Designing a minibinder against a YdhG-like domain-containing protein

The target is a YdhG-like domain-containing protein, or possibly one domain of it. Its sequence is: MNLQTDTQKSAQSTAAINKKSDRFTNEEKAAMKERAKELKAEARASKDREAGENTVLAAIAAMQEPDRSIAERLHAIIKASAPDLSPKTWYGMPAYARDGKVVCFFQSAQKFNTRYATLGFNDTAKLDEGDLWPVAFGLTKLTATEEAKISALVKKAVS

The site considered here has two parts. A largely helical stretch mixes hydrophobic F24, M32 and L39 with charged R35, K40, E42 and K47. Beside it lies an aromatic-rich patch that includes W90, Y91, M93, F105 and F112.

The binder is a 64-residue, four-helix miniprotein that starts as: QTLLERVEEILRRPQPPQEKARSIARAAKRYGATLSEVEQILDLVGEFFGDVEAVADVLEAILQ

In silico complex, binder last:
């Protein structure tokens, strides 16, 4: 009766030592890598099947106010300011990409439980100016002043 | 605090989405996540974002 307990105790000690040196076996890593490749392929196939702008508009329509109105207006501004960017969803958010790489995105306040929504720019955005420049902005509402700033930023980001 | 509770906390952070995927992967590594816990994380990530790209990014980050 106690042999199983002693064997399990010894096996647990050996397994703990092995886990300390390598958390996953080579077989487990290979399976995880194959699954990651399958998920990447499914993500691409799903987005190829969707019309990019229609999926963004659906994501915006699902937002609550004031996020929805802000996102709607940003969508219009970005399309007008950088017509070569392709709308797509990215992590379920409105995003705008060139050559398959997201340049900017909108993160709703309500979904992320924040005091403000975010207009963010990825590394592909050409916003470099000296040694310090902003890459993300908090938004609570859009006035004509903020809209003009955003248009200029988006035009610069794609320049 | 459980690993899944930690992941839910990370999902709510005001950090950029790609950074969240990396933060989740670091948490999984620090907690010594089992394969079963990795699967539960991927389900949570997929439900939160509604985008398999996020799930793939988290899994790839765990592998690195």

All structures and binding effects described here are model predictions, not experimental findings. Each variant is built on, and compared with, the best design so far, called the current lead. Initially that is the starting design, which cannot be placed reliably on the target.

The first variant makes R12M in binder helix 1, where the arginine has no dependable contacts. Carrying R12M, the modelled complex appears less stable than the current lead. Its placement is also uncertain, so contacts cannot explain the difference.

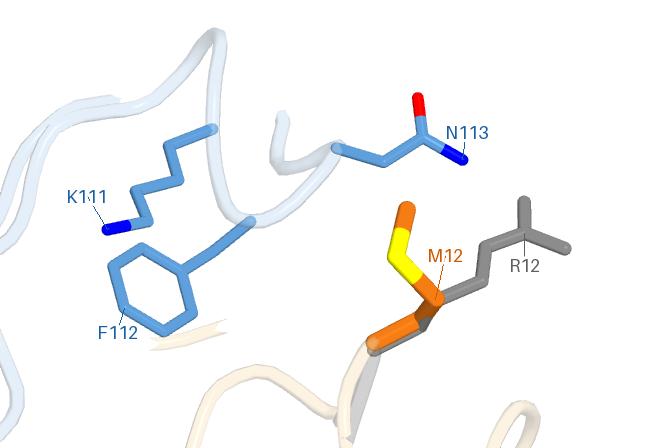
R12M is shown with target K111, F112 and N113, with the old side chain gray, the new one orange and target residues blue. In every panel, a dashed line is a polar contact in that particular model; a bond that most other predictions lack is treated as absent in the text.

K20M replaces a lysine in binder helix 2, likewise without assignable partners. The predicted interaction keeps about the strength of the current lead. Methionine brings no defined binding mode, and the starting design stays.

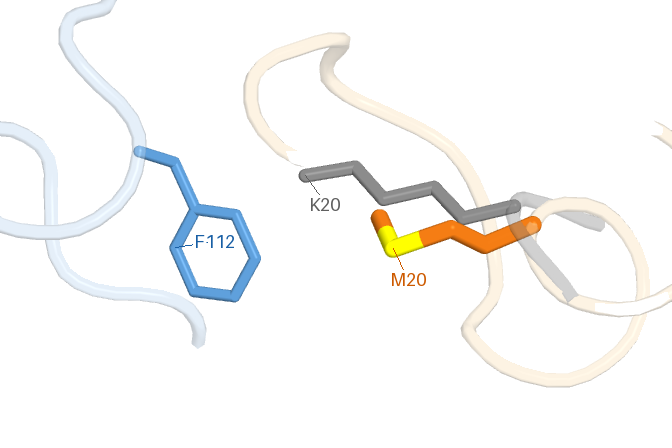
K20M is shown with target F112.

K20Y puts tyrosine in place of the same lysine. The predicted binding outlook is positive. The binder now adopts a defined position, with its Y20 against target Y91 and F112. Since methionine also removes the charge without helping, the benefit probably comes from fitting a ring among the target's aromatics. K20Y is carried forward.

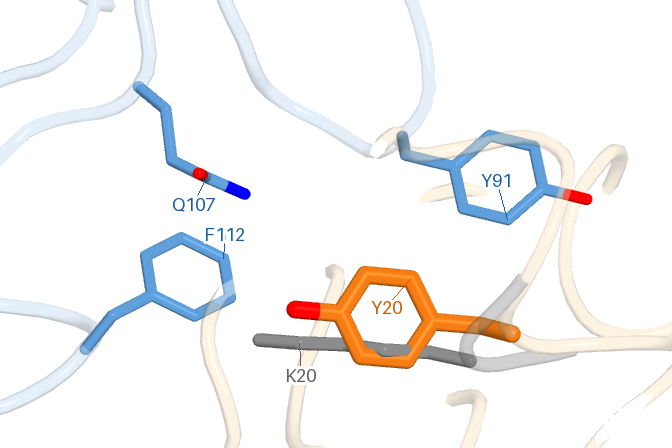
K20Y is shown with target Y91, Q107 and F112.

D57W changes a helix 4 aspartate that forms a salt bridge with target K40 and both hydrogen-bonds to and rests against target Y91. The mutation is a large predicted loss for binding, and the binder's placement becomes uncertain. Tryptophan is much bulkier and has no carboxylate, so it probably forfeits both polar interactions.

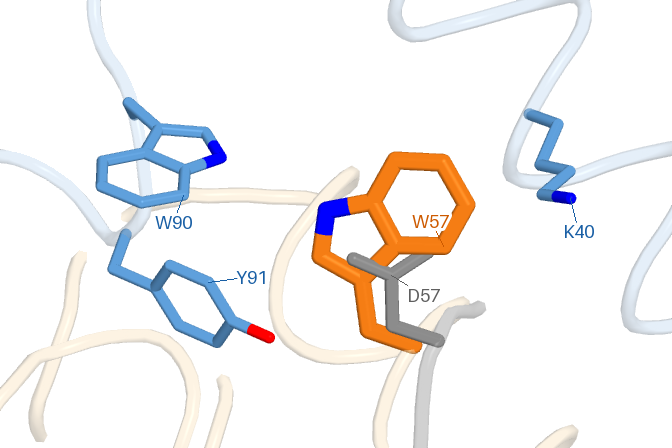
D57W is shown with target K40, W90 and Y91.

The next variant combines R12N, D43E and A56L. Binder R12 grazes target K111 and F112, D43 in helix 3 has no persistent partner, and A56 in helix 4 sits against target L39 and K40. For this binder, the predicted association is strongly disfavored relative to the current lead, and no reliable arrangement emerges. Leucine may overfill the alanine's space, but the three effects cannot be separated.

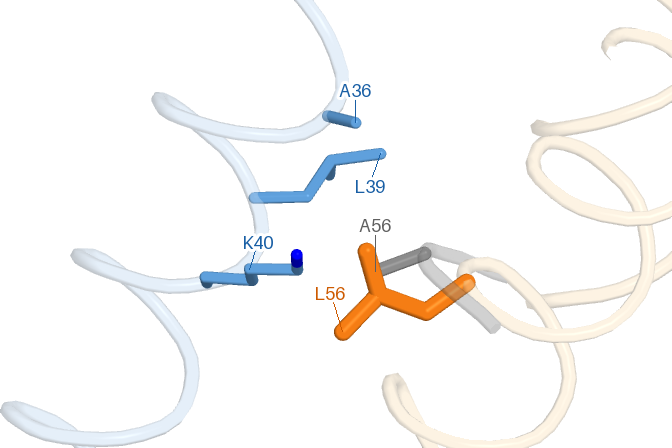
A56L is shown with target A36, L39 and K40.

P17V alters a helix 2 proline nestled among target W90, Y91, M93 and F105. With it, the modelled complex appears far less stable than the current lead and loses its defined geometry. Proline rings stack well on aromatic faces and restrain the backbone, and valine probably reproduces neither feature.

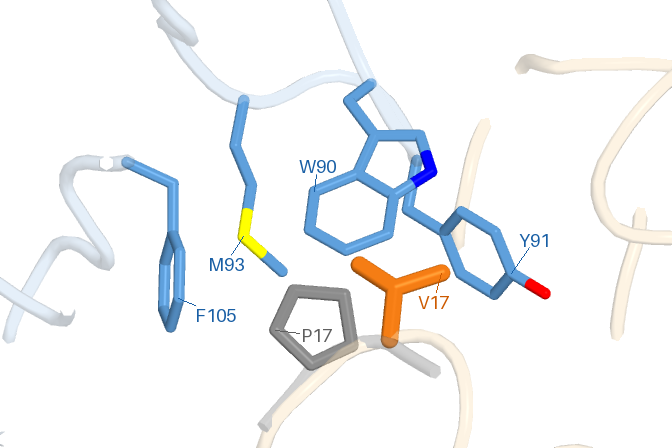
P17V, laid onto the earlier design's pose, is shown with target W90, Y91, M93 and F105.

L42M, F49W and D51W come together. In binder helix 3, L42 makes no lasting contact, while F49 lies against target Y91 and M93. The binder's loop residue D51 pairs with target K47, touches Y91 and hydrogen-bonds to the backbone of Y91 and G92. The computed interaction loses much strength against the current lead, and the binder has no clear position. Crowding around target Y91 and loss of the aspartate's bonds are plausible causes, though neither is isolated.

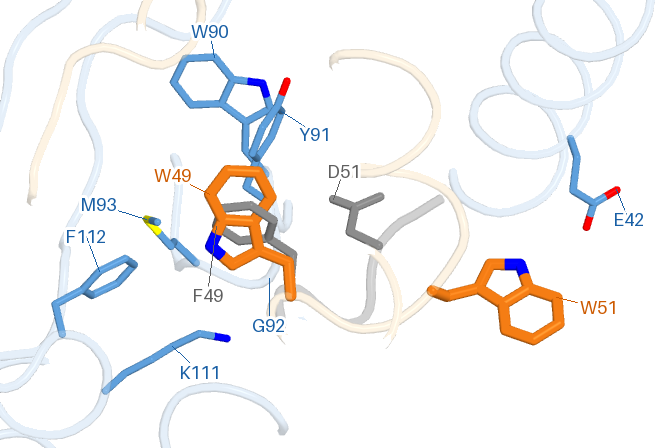
D51W and F49W, laid onto the earlier design's pose, are shown with target E42, W90, Y91, G92, M93, K111 and F112.

F49L changes only the phenylalanine that meets target Y91 and M93. The predicted binding outlook is strongly negative, again without a dependable placement. Leucine is still hydrophobic, which suggests that this spot needs the ring's size or flat shape.

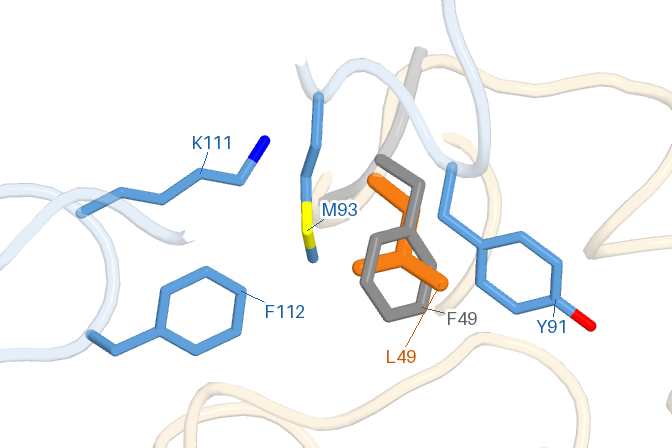
F49L, laid onto the earlier design's pose, is shown with target Y91, M93, K111 and F112.

R13Q replaces a binder loop arginine that only brushes target F112. It is a predicted gain for binding. Glutamine touches F112 just as lightly, so contacts do not explain the gain, although less positive charge might suit this lysine-rich site. R13Q joins K20Y in the current lead.

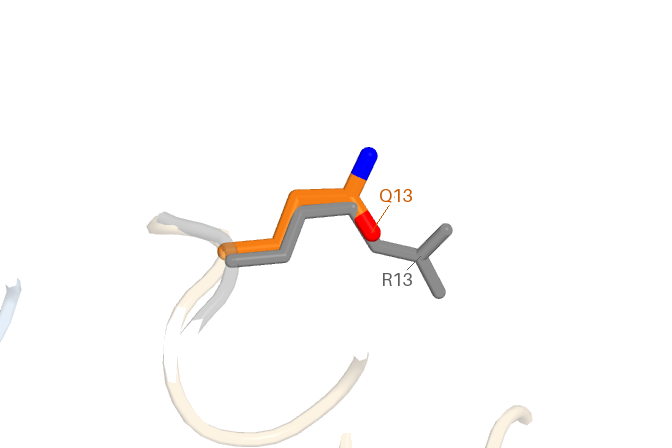
R13Q is shown, with no target residue close enough to draw.

K29R swaps a binder helix 2 lysine that has no consistent contact with the target. For this binder, the predicted association is strongly disfavored relative to the current lead. Arginine keeps the charge and also finds no regular partner, leaving the result unexplained.

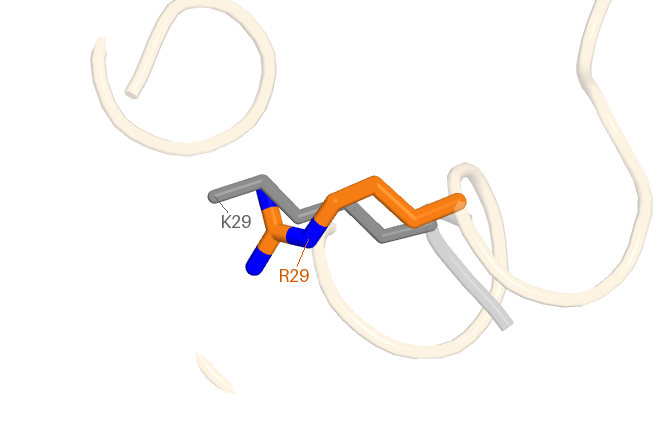
K29R is shown, with no target residue within drawing range.

R12M is now made in the current lead, where binder R12 hydrogen-bonds to the backbone of target K111. Carrying it, the modelled complex appears less stable. Methionine only skims target K111 and F112, while binder V55 gains contact with target L39. The lost hydrogen bond may matter, but cannot be assumed to explain the same mutation's effect in the starting design.

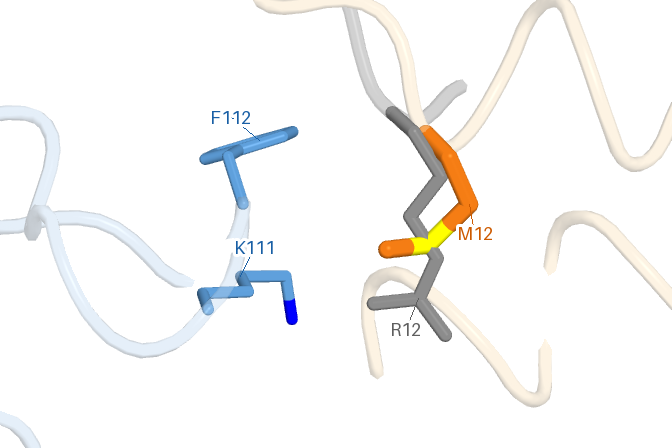
R12M is shown with target K111 and F112.

Another variant combines Q15G, V38I and L59F. The backbone of binder loop residue Q15 hydrogen-bonds to target Q107, V38 in helix 3 meets target F24, and L59 in helix 4 lies along target M32, R35 and A36. The predicted interaction loses strength against the current lead. Glycine keeps the backbone bond, isoleucine only grazes target L3, F24 and M32, and phenylalanine adds target L3 and L39 to the leucine's partners. Meanwhile binder V52 loses target L39, and binder L63 loses target K29. The larger side chains may displace their neighbors, or glycine may loosen the loop.

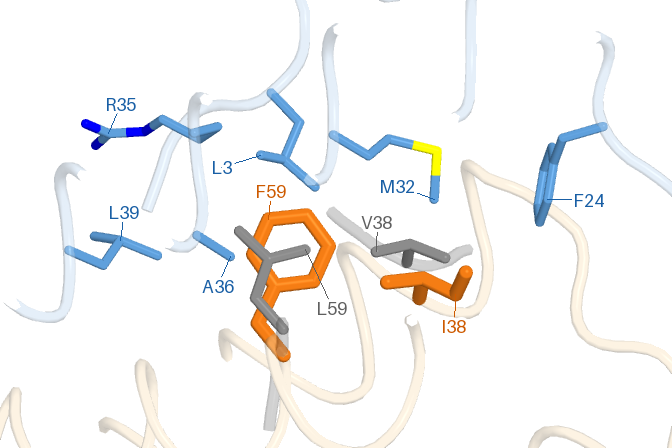
L59F and V38I are shown with target L3, F24, M32, R35, A36 and L39.

V52R replaces a helix 4 valine touching target L39, E42 and A43. It is a predicted loss for binding. Arginine keeps L39 and E42 and forms a salt bridge with the latter, but gives up A43. Binder L35 trades target M32 for Q4, binder E39 and V55 pick up target L3 and L39 respectively, and binder D51 loses its hydrogen bond to target G92. The new salt bridge perhaps fails to repay these shifts.

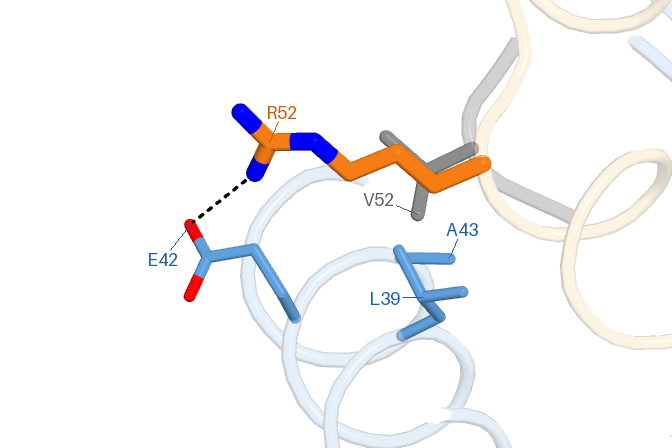
V52R is shown with target L39, E42 and A43.

P14I changes a binder loop proline resting on target T114. The computed association is strongly disfavored relative to the current lead. Isoleucine still reaches T114, but binder Y20 loses target Y91. The proline may therefore shape the loop so that helix 2 sits well on the aromatic patch.

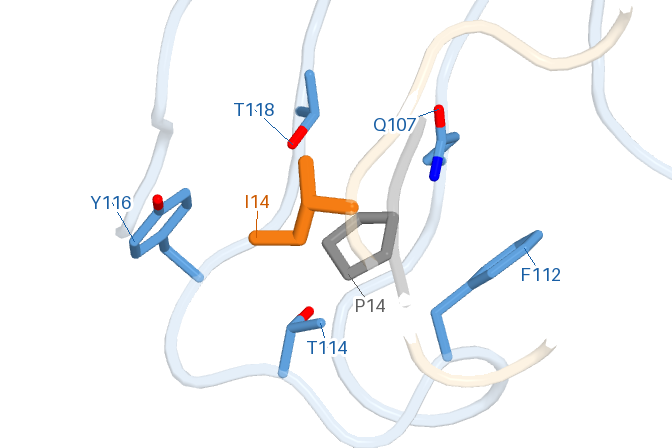
P14I is shown with target Q107, F112, T114, Y116 and T118.

R12Y, A21P and V52R are made together. Beforehand, binder R12 bonds to the backbone of target K111, A21 in helix 2 just reaches target Y91, and V52 touches target L39, E42 and A43. Carrying all three, the modelled complex appears more stable than the current lead. Y12 lies against target F112 and N113, P21 sits on target Y91, and R52 again touches target L39 and bridges to E42. Binder P16, K29 and V55 gain target F105, K20 and L39 respectively, while binder D51 loses its bond to target G92. Because V52R alone is unfavorable, the benefit probably involves one or both new rings meeting the aromatic patch. All three mutations are carried forward.

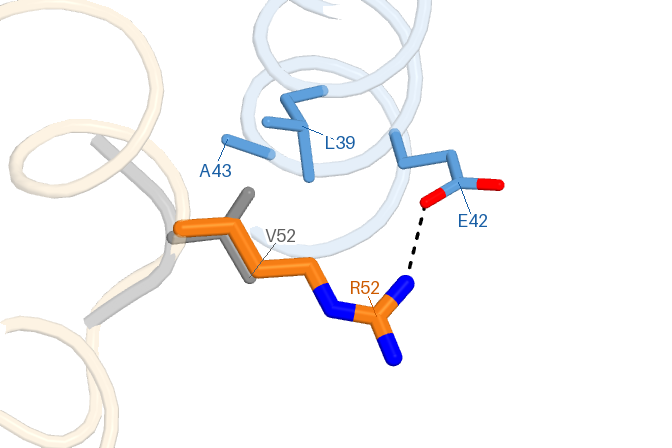
V52R is shown with target L39, E42 and A43.

D57I replaces the aspartate that links target K40 and Y91. The predicted interaction loses much strength against the current lead. Isoleucine makes only glancing contact with Y91. Binder P16, Y20 and K29 lose target F105, Y91 and K20 respectively, though binder E39 gains target L3. Together with D57W, this suggests that the position needs its carboxylate more than hydrophobic surface.

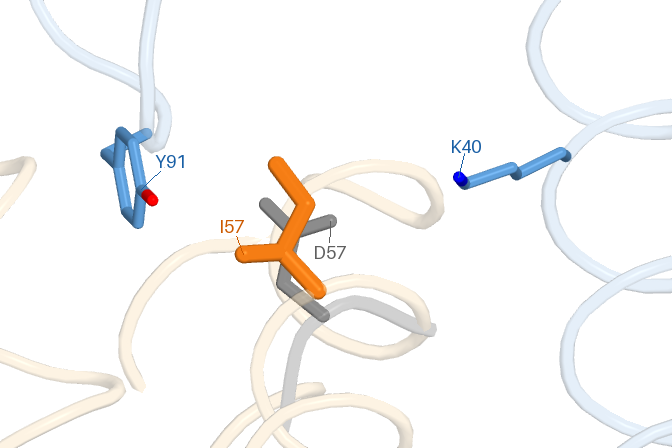
D57I is shown with target K40 and Y91.

R52F, A54I and E60D all fall in binder helix 4, where R52 engages target L39 and E42, A54 touches target Y91, and E60 lies along target K40 in a salt bridge. The predicted binding outlook is strongly negative. F52 meets target E42 and A43 without a salt bridge, I54 stays on target Y91, and the shorter D60 keeps the charge pair but loses the packing. Binder Y20 moves from target Y91 to F112, binder E53 gains target Y91, and binder P16 and K29 lose target F105 and K20. The interface seems to shift around Y91, but no single mutation can be blamed.

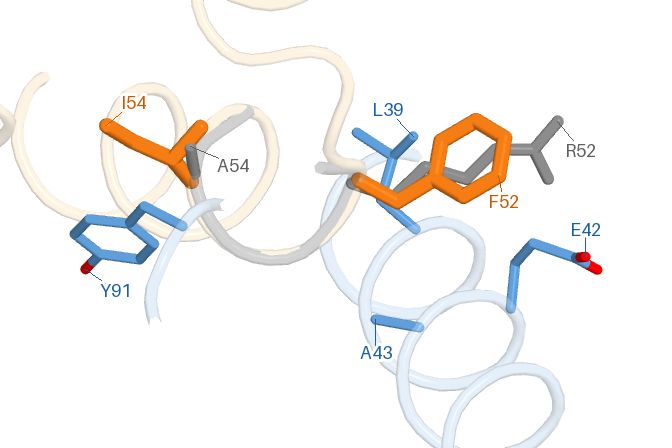
R52F and A54I are shown with target L39, E42, A43 and Y91.

The best design overall carries R12Y, R13Q, K20Y, A21P and V52R. It is predicted to bind far better than the start, through a confidently modelled interface. Its sequence is: QTLLERVEEILYQPQPPQEYPRSIARAAKRYGATLSEVEQILDLVGEFFGDREAVADVLEAILQ

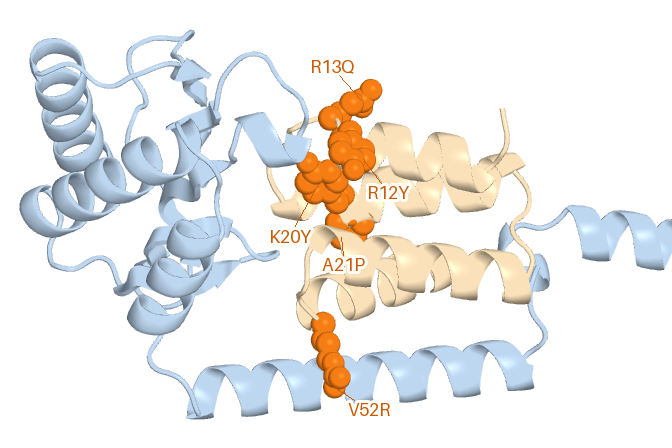
The final complex is shown with the target pale blue, the binder pale orange and side chains that differ from the start as orange spheres.

The predictions favor a binder that covers the target's aromatic patch, especially Y91, with rings. Single mutations support tyrosine at binder position 20, proline at 17 and phenylalanine at 49, along with the loop proline at 14. Binder Y12 and P21 suit the same pattern, but are supported only in combination with R52. Glutamine is preferred to arginine at binder position 13, and lysine to arginine at 29, for reasons the contacts do not reveal.

Along the target's helical stretch, the predictions favor acids facing its basic residues. Aspartate at binder position 57, joining target K40 and Y91, has the clearest support. In the final model, binder E60 also pairs with target K40, binder D51 and E53 with target K47, and binder E39 with target R35, while the binder's small and medium hydrophobic residues V38, A54, A56, L59 and L63 supply the packing. The models disfavor trading the rings at 14, 17 and 49 for branched aliphatic side chains or making position 57 hydrophobic. On the weaker evidence of combined mutations, they also disfavor adding bulk where the binder already fits closely.